An arginine stands out at this site: a long, positively charged side chain on a helix whose surroundings mix greasy patches with glutamines and glutamates. The target is a DUF4168 domain-containing protein from Acetobacteraceae, and the binder is a nanobody. Structures and outcomes alike are computed here, not measured, so read every effect on binding as a prediction.

Target: MENDMASFQTGNSGDAQPGSRPDNDMVSRVGVAAGKIALIQQEFTIQAQAETESDAREALAARARADAERAIDEQGISIQDYNAVLTAAETDKDLEQRLLEAAREVI
Starting binder: QVQLVESGGGLVQAGGTLKLSCAASGSTSSIFMMAWYRQAPGKQRELVASIILNGNIYYADSVKGRFTISKDNAENTLYLRMNSLKPEDTAVYYCKAQLLFRIDPDDYWGQGTQVTVSS

Computed backbone of the complex, before any changes:
């Protein structure tokens, strides 16, 4: 009975402030996906360099986007969560650094 | 938003050396890839070299062994050192950046710097 009131009334239960920062697991997953996406984009750039026809180039771009979306999905995160973490990193240098470190682990 | 400003272009004799710089400013925290492209008159813009955040580097075959790409992360500046320049390297050189949060990224481009190699 009394525990409901503590939980309801904003007790410090170890939860972070809503929307303030992603946890370490989320940062790691987003960073890994970002690293894989960097590799996908580099490969697309190389392949697109050799392609002179616009339809074929568009197909390469569509494939690269699908591969990027799969990399995010394979980390068990939504595209929305992925984007939210990257947006947060624009104003949080510590978060940015942690994401870059995780992305560097992808080889 | 990212702004890119190239510098260091100019006129040089064949066999010469130039170093291009590209200063990035604005929301640079999420840049995951930077690259140099070039465009000769009447031709499509072509990739010259690229570097991604893990340090992986790509060079086009036409410049491999002659050009060196590097990035100074503290100053957010991309470089291209061009050695043994040939007349066929004559082009406008463009800097490009891509951000991490782009699934289907919009490219950020500089205005370009002219490199002219006389024979």
């Amino acid at each position: 009975m009394e525990n409901d009131m503590a939980s309801f009334q904003t007790g410090n239960s170890g939860d972070a402030q809503p929307g303030s920062r992603p946890d370490n697991d989320m940062v790691s997953r987003v960073g890994v996906a970002a690293g894989k996406i960097a590799l996908i984009q580099q490969e697309f750039t190389i392949q697109a360099q050799a392609e002179t026809e616009s339809d074929a180039r568009e197909a390469l771009a569509a494939r690269a986007r699908a591969d990027a979306e799969r990399a995010i999905d394979e980390q068990g995160i939504s595209i929305q969560d992925y984007n939210a973490v990257l947006t947060a990193a624009e104003t949080d240098k510590d978060l940015e650094q942690r994401l870059l470190e995780a992305a560097r682990e992808v080889i | 938003q990212v702004q890119l400003v190239e510098s260091g272009g100019g006129l040089v004799q064949a066999g010469g050396t130039l170093k291009l710089s590209c200063a990035a400013s604005g929301s640079t925290s999420s840049i995951f890839m930077m690259a140099w492209y070039r465009q000769a008159p009447g031709k499509q813009r072509e990739l010259v070299a690229s570097i991604i955040l893990n340090g992986n580097i790509y060079y086009a075959d036409s410049v491999k062994g002659r050009f060196t790409i590097s990035k100074d992360n503290a100053e957010n500046t991309l470089y291209l050192r061009m050695n043994s320049l040939k007349p066929e390297d004559t082009a406008v050189y463009y800097c490009k950046a891509q951000l991490l949060f782009r699934i289907d990224p919009d490219d950020y481009w500089g205005q370009g710097t002219q490199v002219t190699v006389s024979s």

Numbering runs sequentially along each chain, so it won't match the usual antibody schemes. The arginine is the target's Arg65, and the starting binder meets it with Asp104 in CDR3, through a salt bridge. Nearby, binder Phe101 lies against target Leu86, and binder Leu53 against target Leu100 and Arg104. Each design below is compared with the parent sequence, meaning the best one so far.

Take Phe101Arg in CDR3, made together with Ser50Ala and Asn54Gly in CDR2. Phe101 sits on target Leu86, while Ser50 and Asn54 make only light contact with Gln42 and Arg104. This design is a poorer predicted binder, so the parent sequence stays. The model gives no reliable position for the new side chains. A charged arginine is probably a poor replacement for an aromatic ring against leucine, but the three changes can't be separated.

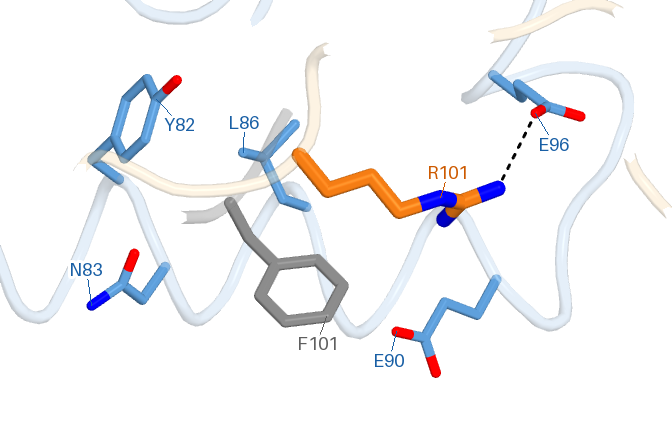
Phe101Arg near target Tyr82, Asn83, Leu86, Glu90 and Glu96, with the old side chain gray, the new one orange and the target's residues blue. The close-ups each come from a single predicted structure, whose polar contacts are dashed; the text counts only contacts that most of the models share.

The next design pairs Phe101His with Gln98Leu, both in CDR3. Phe101 again starts on Leu86, and Gln98 grazes target Gln41. Predicted binding is reduced, and the parent sequence is kept. The new contacts can't be read with confidence. Histidine is more polar than phenylalanine, which may suit Leu86 less well, though Gln98Leu could share the blame.

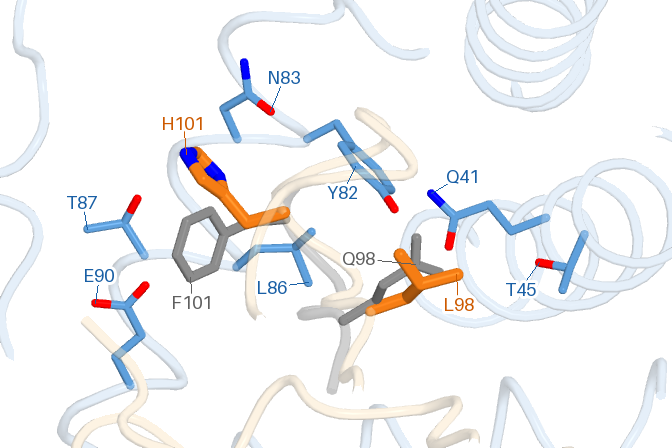
Phe101His and Gln98Leu, with target Gln41, Leu86 and Glu90 among the residues drawn.

Leu53Ala is a single change in CDR2. It trims a side chain that rests on target Leu100 and Arg104. Predicted binding is essentially unchanged, and the parent sequence stays. With no dependable pose for the alanine, the contacts don't explain the tie; perhaps Leu53 contributes little in this context.

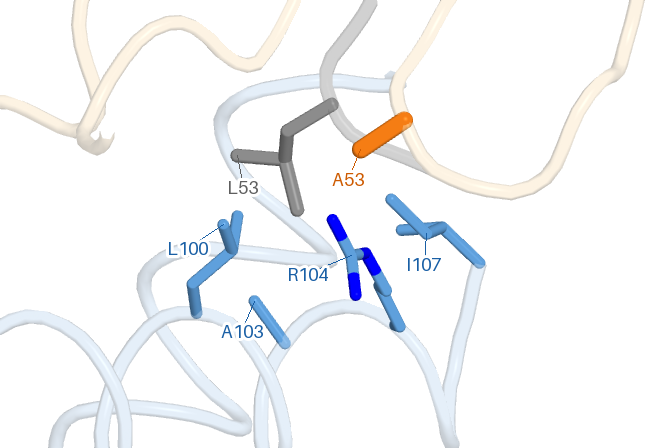
Leu53Ala beside target Leu100, Ala103, Arg104 and Ile107.

Now Phe101Asn, with Ser29Ala and Ser30Tyr in CDR1. Both serines lightly touch target Glu96, and Phe101 still covers Leu86. By the score this design is inferior, so it isn't carried forward. Where the new side chains settle is uncertain. Asparagine is small and polar, a likely mismatch for Leu86, but the CDR1 changes may matter too.

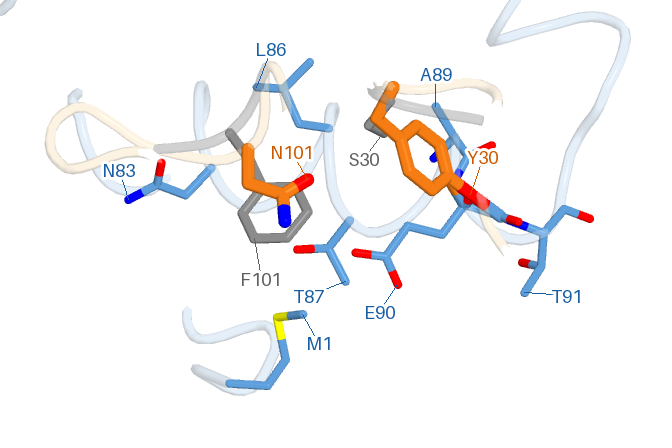
Phe101Asn and Ser30Tyr, with target Leu86, Ala89 and Glu90 among the residues drawn.

Phe101Lys comes with Ser29Asn and Tyr58Ser. Here Phe101 contacts Leu86, Ser29 brushes Glu96, and Tyr58 in CDR2 lies on target Ile46. The combination is expected to reduce affinity, and the parent sequence remains. The modelled pose is too uncertain to list new contacts. Lysine puts charge where a greasy ring was, and serine gives up the bulk of Tyr58; either could hurt.

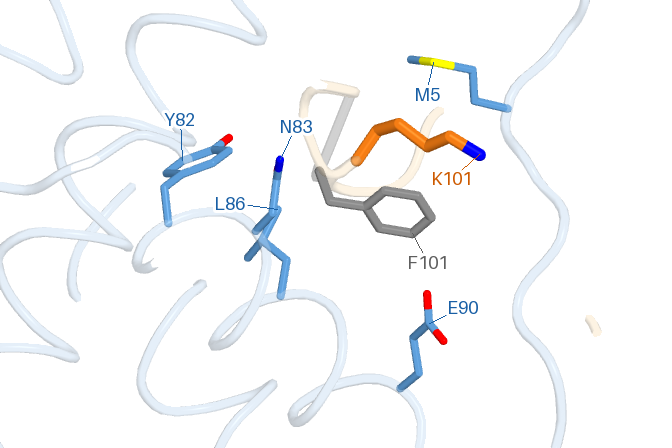
Phe101Lys near target Met5, Tyr82, Asn83, Leu86 and Glu90.

The next design changes Gly55Ile in CDR2 and Asp104Trp in CDR3. Gly55 has no steady contact, whereas Asp104 holds the salt bridge to Arg65. This is a better predicted binder and becomes the parent sequence. Ile55 now reaches target Arg104 and Ile107, and Trp104 lies on Gln41 as the salt bridge disappears. Added nonpolar surface may outweigh the lost charge pair, but the split between the two changes is unknown.

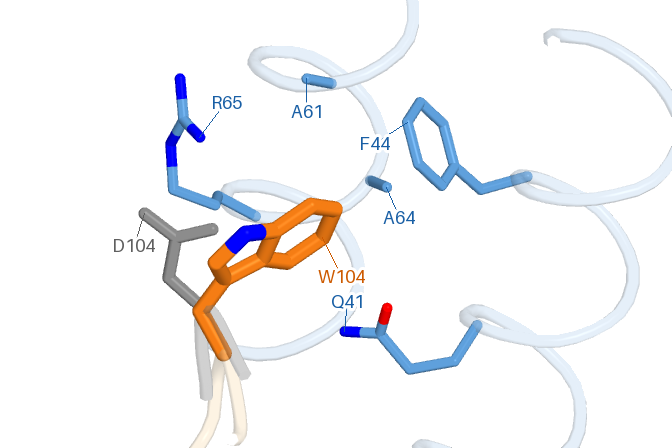
Asp104Trp near target Gln41, Phe44, Ala61, Ala64 and Arg65.

Leu100His and Phe101Trp are neighbors in CDR3. In this parent, Leu100 touches target Ala34 and Phe101 touches Leu86. The score can't tell the new design from the old, so the parent sequence stands. His100 hydrogen-bonds to Glu90, and Trp101 spreads over Ala34, Leu86, Leu100 and Ala103, with a backbone hydrogen bond to Tyr82. Binder Arg102 also gains a salt bridge to Glu90. That is a richer contact list without a predicted benefit, and the contacts don't say why.

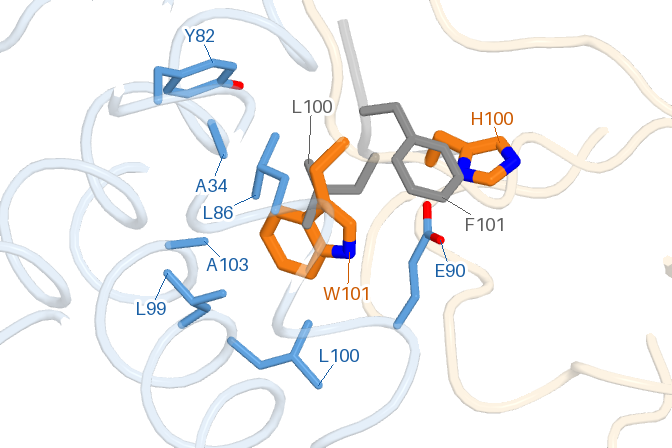
Leu100His and Phe101Trp, with target Ala34, Leu86, Glu90 and Leu100 among the residues drawn.

Asn56Leu in CDR2 is joined by Leu99Pro and Arg102Ile in CDR3. Asn56 rests on target Leu39; the other two have no steady contact. The trio is expected to enhance affinity, and it becomes the parent sequence. The pose shifts: Leu56 covers Ala38, Leu39, Gln42 and Ile107, Ile102 sits among Ala68, Glu69, Ile72 and Ile79, and Pro99 only grazes Gln41. Nonpolar side chains meeting a largely nonpolar surface is a plausible reason, though no single change earns the credit.

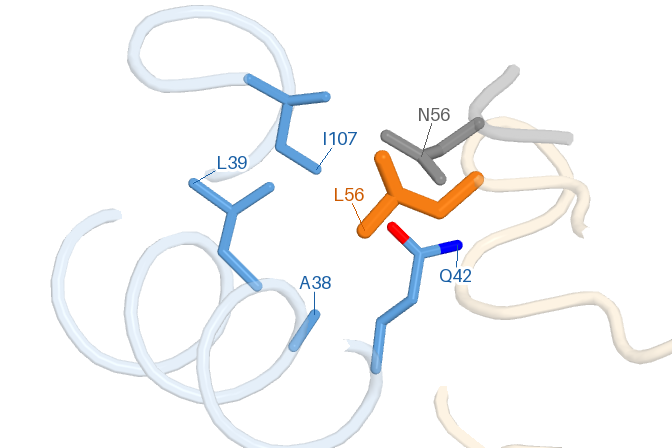
Asn56Leu over target Ala38, Leu39, Gln42 and Ile107.

Phe101Leu is tested alone. Phe101 now contacts target Asn83 and Leu86. The change is superior by the score and is carried forward. Leu101 keeps both contacts, while Ile102 loses its touch on Glu69. The contact list therefore doesn't account for the gain; a smaller nonpolar side chain may simply fit better here.

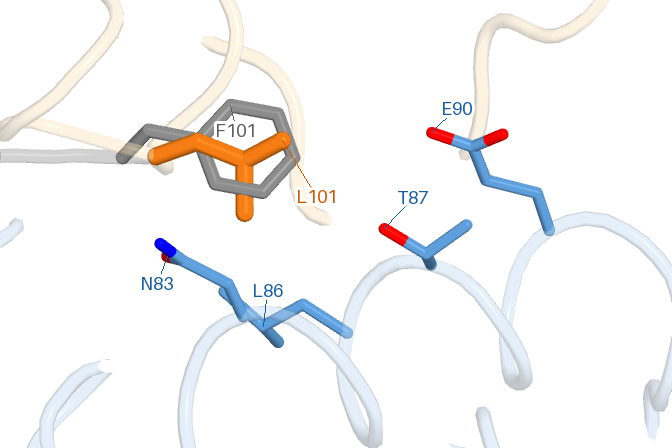
Phe101Leu near target Asn83, Leu86, Thr87 and Glu90.

Two CDR1 changes follow, Ser30Leu and Phe32Leu. Ser30 hydrogen-bonds to target Glu96 through both backbone and side chain and also touches Leu100; Phe32 only brushes Glu90. Predicted binding is reduced, leaving the parent sequence in place. Leu30 moves onto Glu90 and Leu32 has no steady contact. Leucine's side chain can't hydrogen-bond, a likely handicap beside glutamates, but the two changes stay entangled.

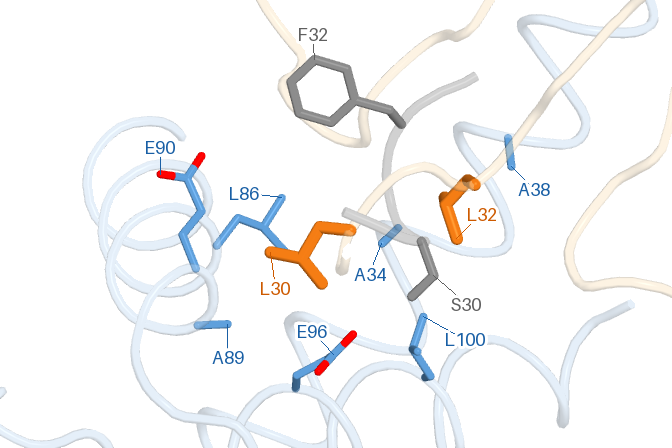
Ser30Leu and Phe32Leu, with target Leu86, Glu90, Glu96 and Leu100 among the residues drawn.

Leu56Arg is made with Pro105Ala. Leu56 covers Ala38, Leu39, Gln42 and Ile107, while Pro105 has no steady contact. The pair is a better predicted binder and becomes the parent sequence. Arg56 stays against Leu39 and Ile107, and its side chain hydrogen-bonds to the backbone of Ile107; its own backbone bonds to Gln42. Ala105 still touches nothing steadily. The pose shifts too, with Thr28 and Ser29 now making backbone hydrogen bonds to Glu90. Arginine can combine nonpolar contact with hydrogen bonding, which may help, though the effect of Pro105Ala isn't isolated.

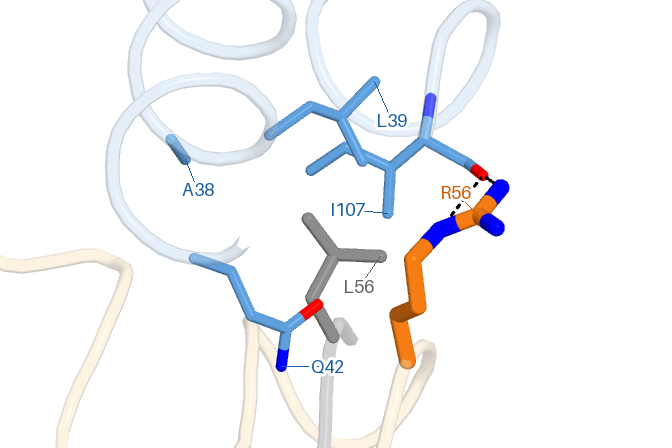
Leu56Arg near target Ala38, Leu39, Gln42 and Ile107.

Then come Leu100Lys, Leu101Phe and Ile103Leu in CDR3. Leu100 lies against target Ala34, Ile37 and Ala38, with a backbone hydrogen bond to Tyr82; Leu101 covers Asn83 and Leu86; Ile103 just grazes Asn83. This is a far poorer predicted binder, and the parent sequence stays. Lys100 turns to Glu90, Phe101 spreads over Ala34, Leu86 and Leu100, and Leu103 meets Ile37. The pose shifts, and the CDR1 contacts with Glu90 and Ala89 thin out. Replacing a nonpolar side chain with a charged one at 100 is a plausible culprit, not a proven one.

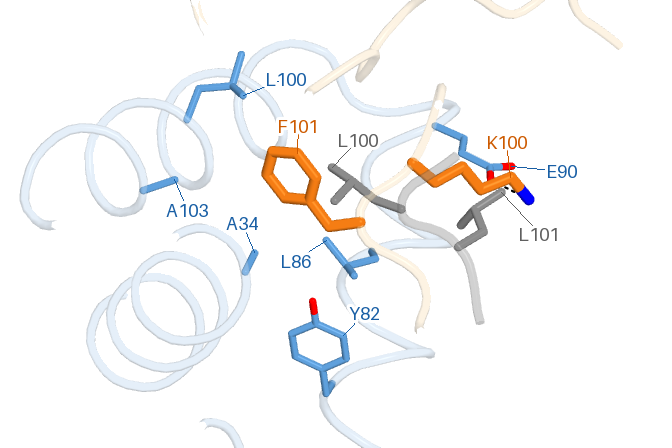
Leu101Phe and Leu100Lys, with the old binder laid onto the new pose and target Ala34, Leu86, Glu90 and Leu100 among the residues drawn.

Ser29Gln, Ile55Tyr and Tyr58Phe are made together. Ser29 touches Ala89, Glu90 and Glu96 and hydrogen-bonds to both glutamates; Ile55 rests on Arg104 and Ile107, and Tyr58 on Ile46. Predicted binding is greatly reduced, so nothing is carried forward. Gln29 stays near both glutamates but loses the hydrogen bonds, Tyr55 keeps only Ile107, and Phe58 still meets Ile46. Lost polar contacts in CDR1 may explain part of this, but the changes aren't separated.

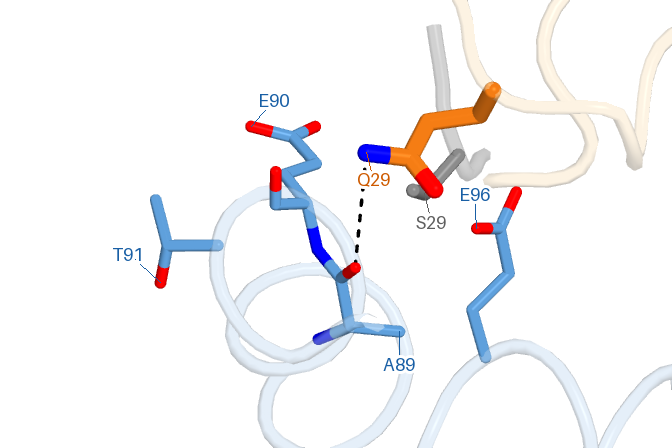
Ser29Gln near target Ala89, Glu90, Thr91 and Glu96.

Arg56Asn is combined with Trp104Glu. Arg56 holds Leu39, Gln42 and Ile107 as described above, and Trp104 now lies on Arg65. The design is much inferior by the score, and the parent sequence is kept. Asn56 retains Leu39 and a hydrogen bond to Gln42 but loses Ile107, while Glu104 finds no steady partner, despite a charge opposite to that of Arg65. Both replacements give up contact surface, a likely cause that can't be divided between them.

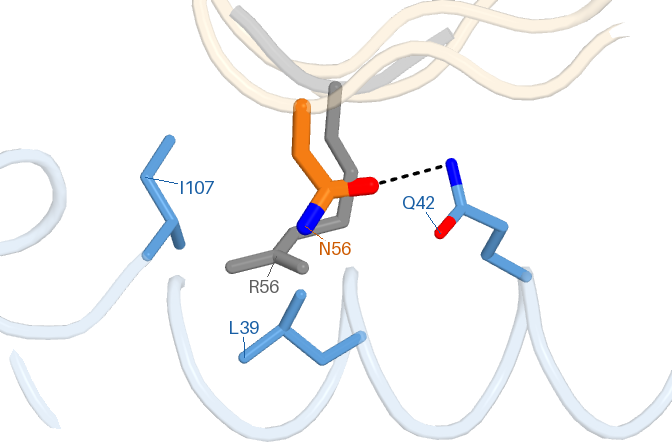
Arg56Asn near target Leu39, Gln42 and Ile107.

Ile103Leu gets its own test. Ile103 makes only slight contact with Asn83. Predicted binding is unchanged within what the score can resolve, and the parent sequence stays. Leu103 has no steady contact, and neighboring Ile102 loses Ile79. Swapping one nonpolar side chain for another of equal size at a lightly used position plausibly costs little.

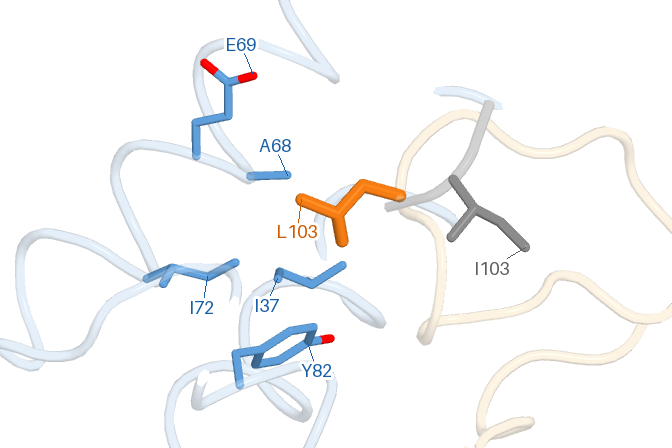
Ile103Leu, with the old binder laid onto the new pose and target Ile37, Ala68, Glu69, Ile72 and Tyr82 drawn.

Ile52Thr is another single change, in CDR2. Ile52 lies against Ala38, Leu39, Gln42 and Ile107. It is expected to reduce affinity strongly, and it is dropped. Thr52 barely reaches Ala38, Gln42 and Ile107, and several CDR1 contacts with Glu90 and Ala89 vanish. Threonine is smaller and more polar, so it probably fills this nonpolar spot poorly.

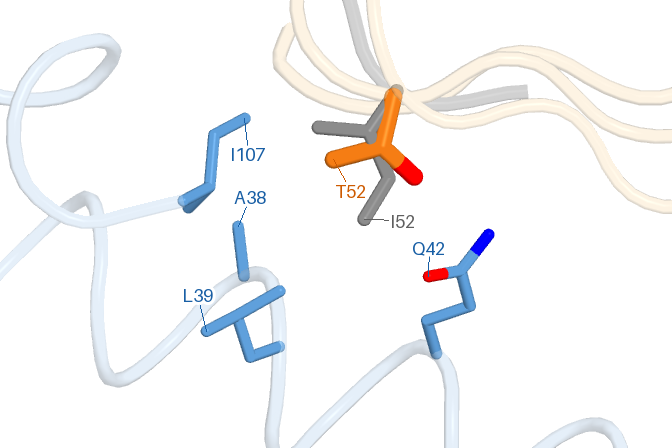
Ile52Thr near target Ala38, Leu39, Gln42 and Ile107.

Ile51Leu is paired with Ile103Leu. Ile51 lightly touches Gln42, and Ile103 grazes Asn83. The pair is a far poorer predicted binder, and the parent sequence is retained. Leu51 has no steady contact, Leu103 grazes Glu69, and CDR1 again loses contacts with Glu90 and Ala89. Since Ile103Leu alone is neutral in this same parent, suspicion falls on Ile51Leu or on the combination; the slight direct contacts don't explain so large a drop.

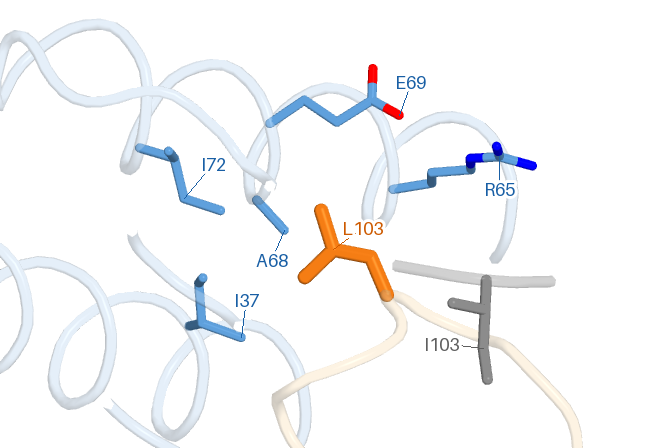
Ile103Leu in the pair with Ile51Leu, with the old binder laid onto the new pose and target Ile37, Arg65, Ala68, Glu69 and Ile72 drawn.

The best design overall is therefore the one carrying Gly55Ile, Asn56Arg, Leu99Pro, Phe101Leu, Arg102Ile, Asp104Trp and Pro105Ala, a far better predicted binder than the start.

Final binder: QVQLVESGGGLVQAGGTLKLSCAASGSTSSIFMMAWYRQAPGKQRELVASIILNIRIYYADSVKGRFTISKDNAENTLYLRMNSLKPEDTAVYYCKAQPLLIIWADDYWGQGTQVTVSS

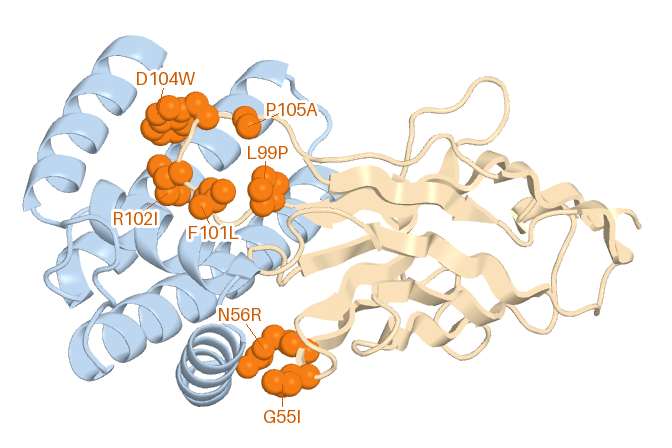
The whole final complex, target pale blue and binder pale orange, with the side chains that differ from the start as orange spheres.

So what does this target want? In CDR2, the predictions favor a full-sized nonpolar side chain at 52, against Ala38, Leu39 and Ile107; the threonine test is the clearest evidence here. Ile55 and Arg56 extend that patch, with arginine adding hydrogen bonds, though both arrived in company. Keep Ile51 as well, with some doubt about why it matters.

In CDR3, they favor leucine at 101, facing Asn83 and Leu86. It beats phenylalanine in a direct test, and every polar or charged replacement tried there belongs to a losing combination. Leu100 suits the Ala34, Ile37 and Ala38 surface, and lysine there looks risky. Ile102 suits Ile72 and Ile79. Near Arg65, the designs with Trp104 do better than those with an acid, but always alongside another change. Position 103 tolerates leucine on its own.

In CDR1, small polar residues, especially Ser29 and Ser30, suit Glu90 and Glu96. Avoid greasy or bulkier replacements there, with the caution that none was tested alone.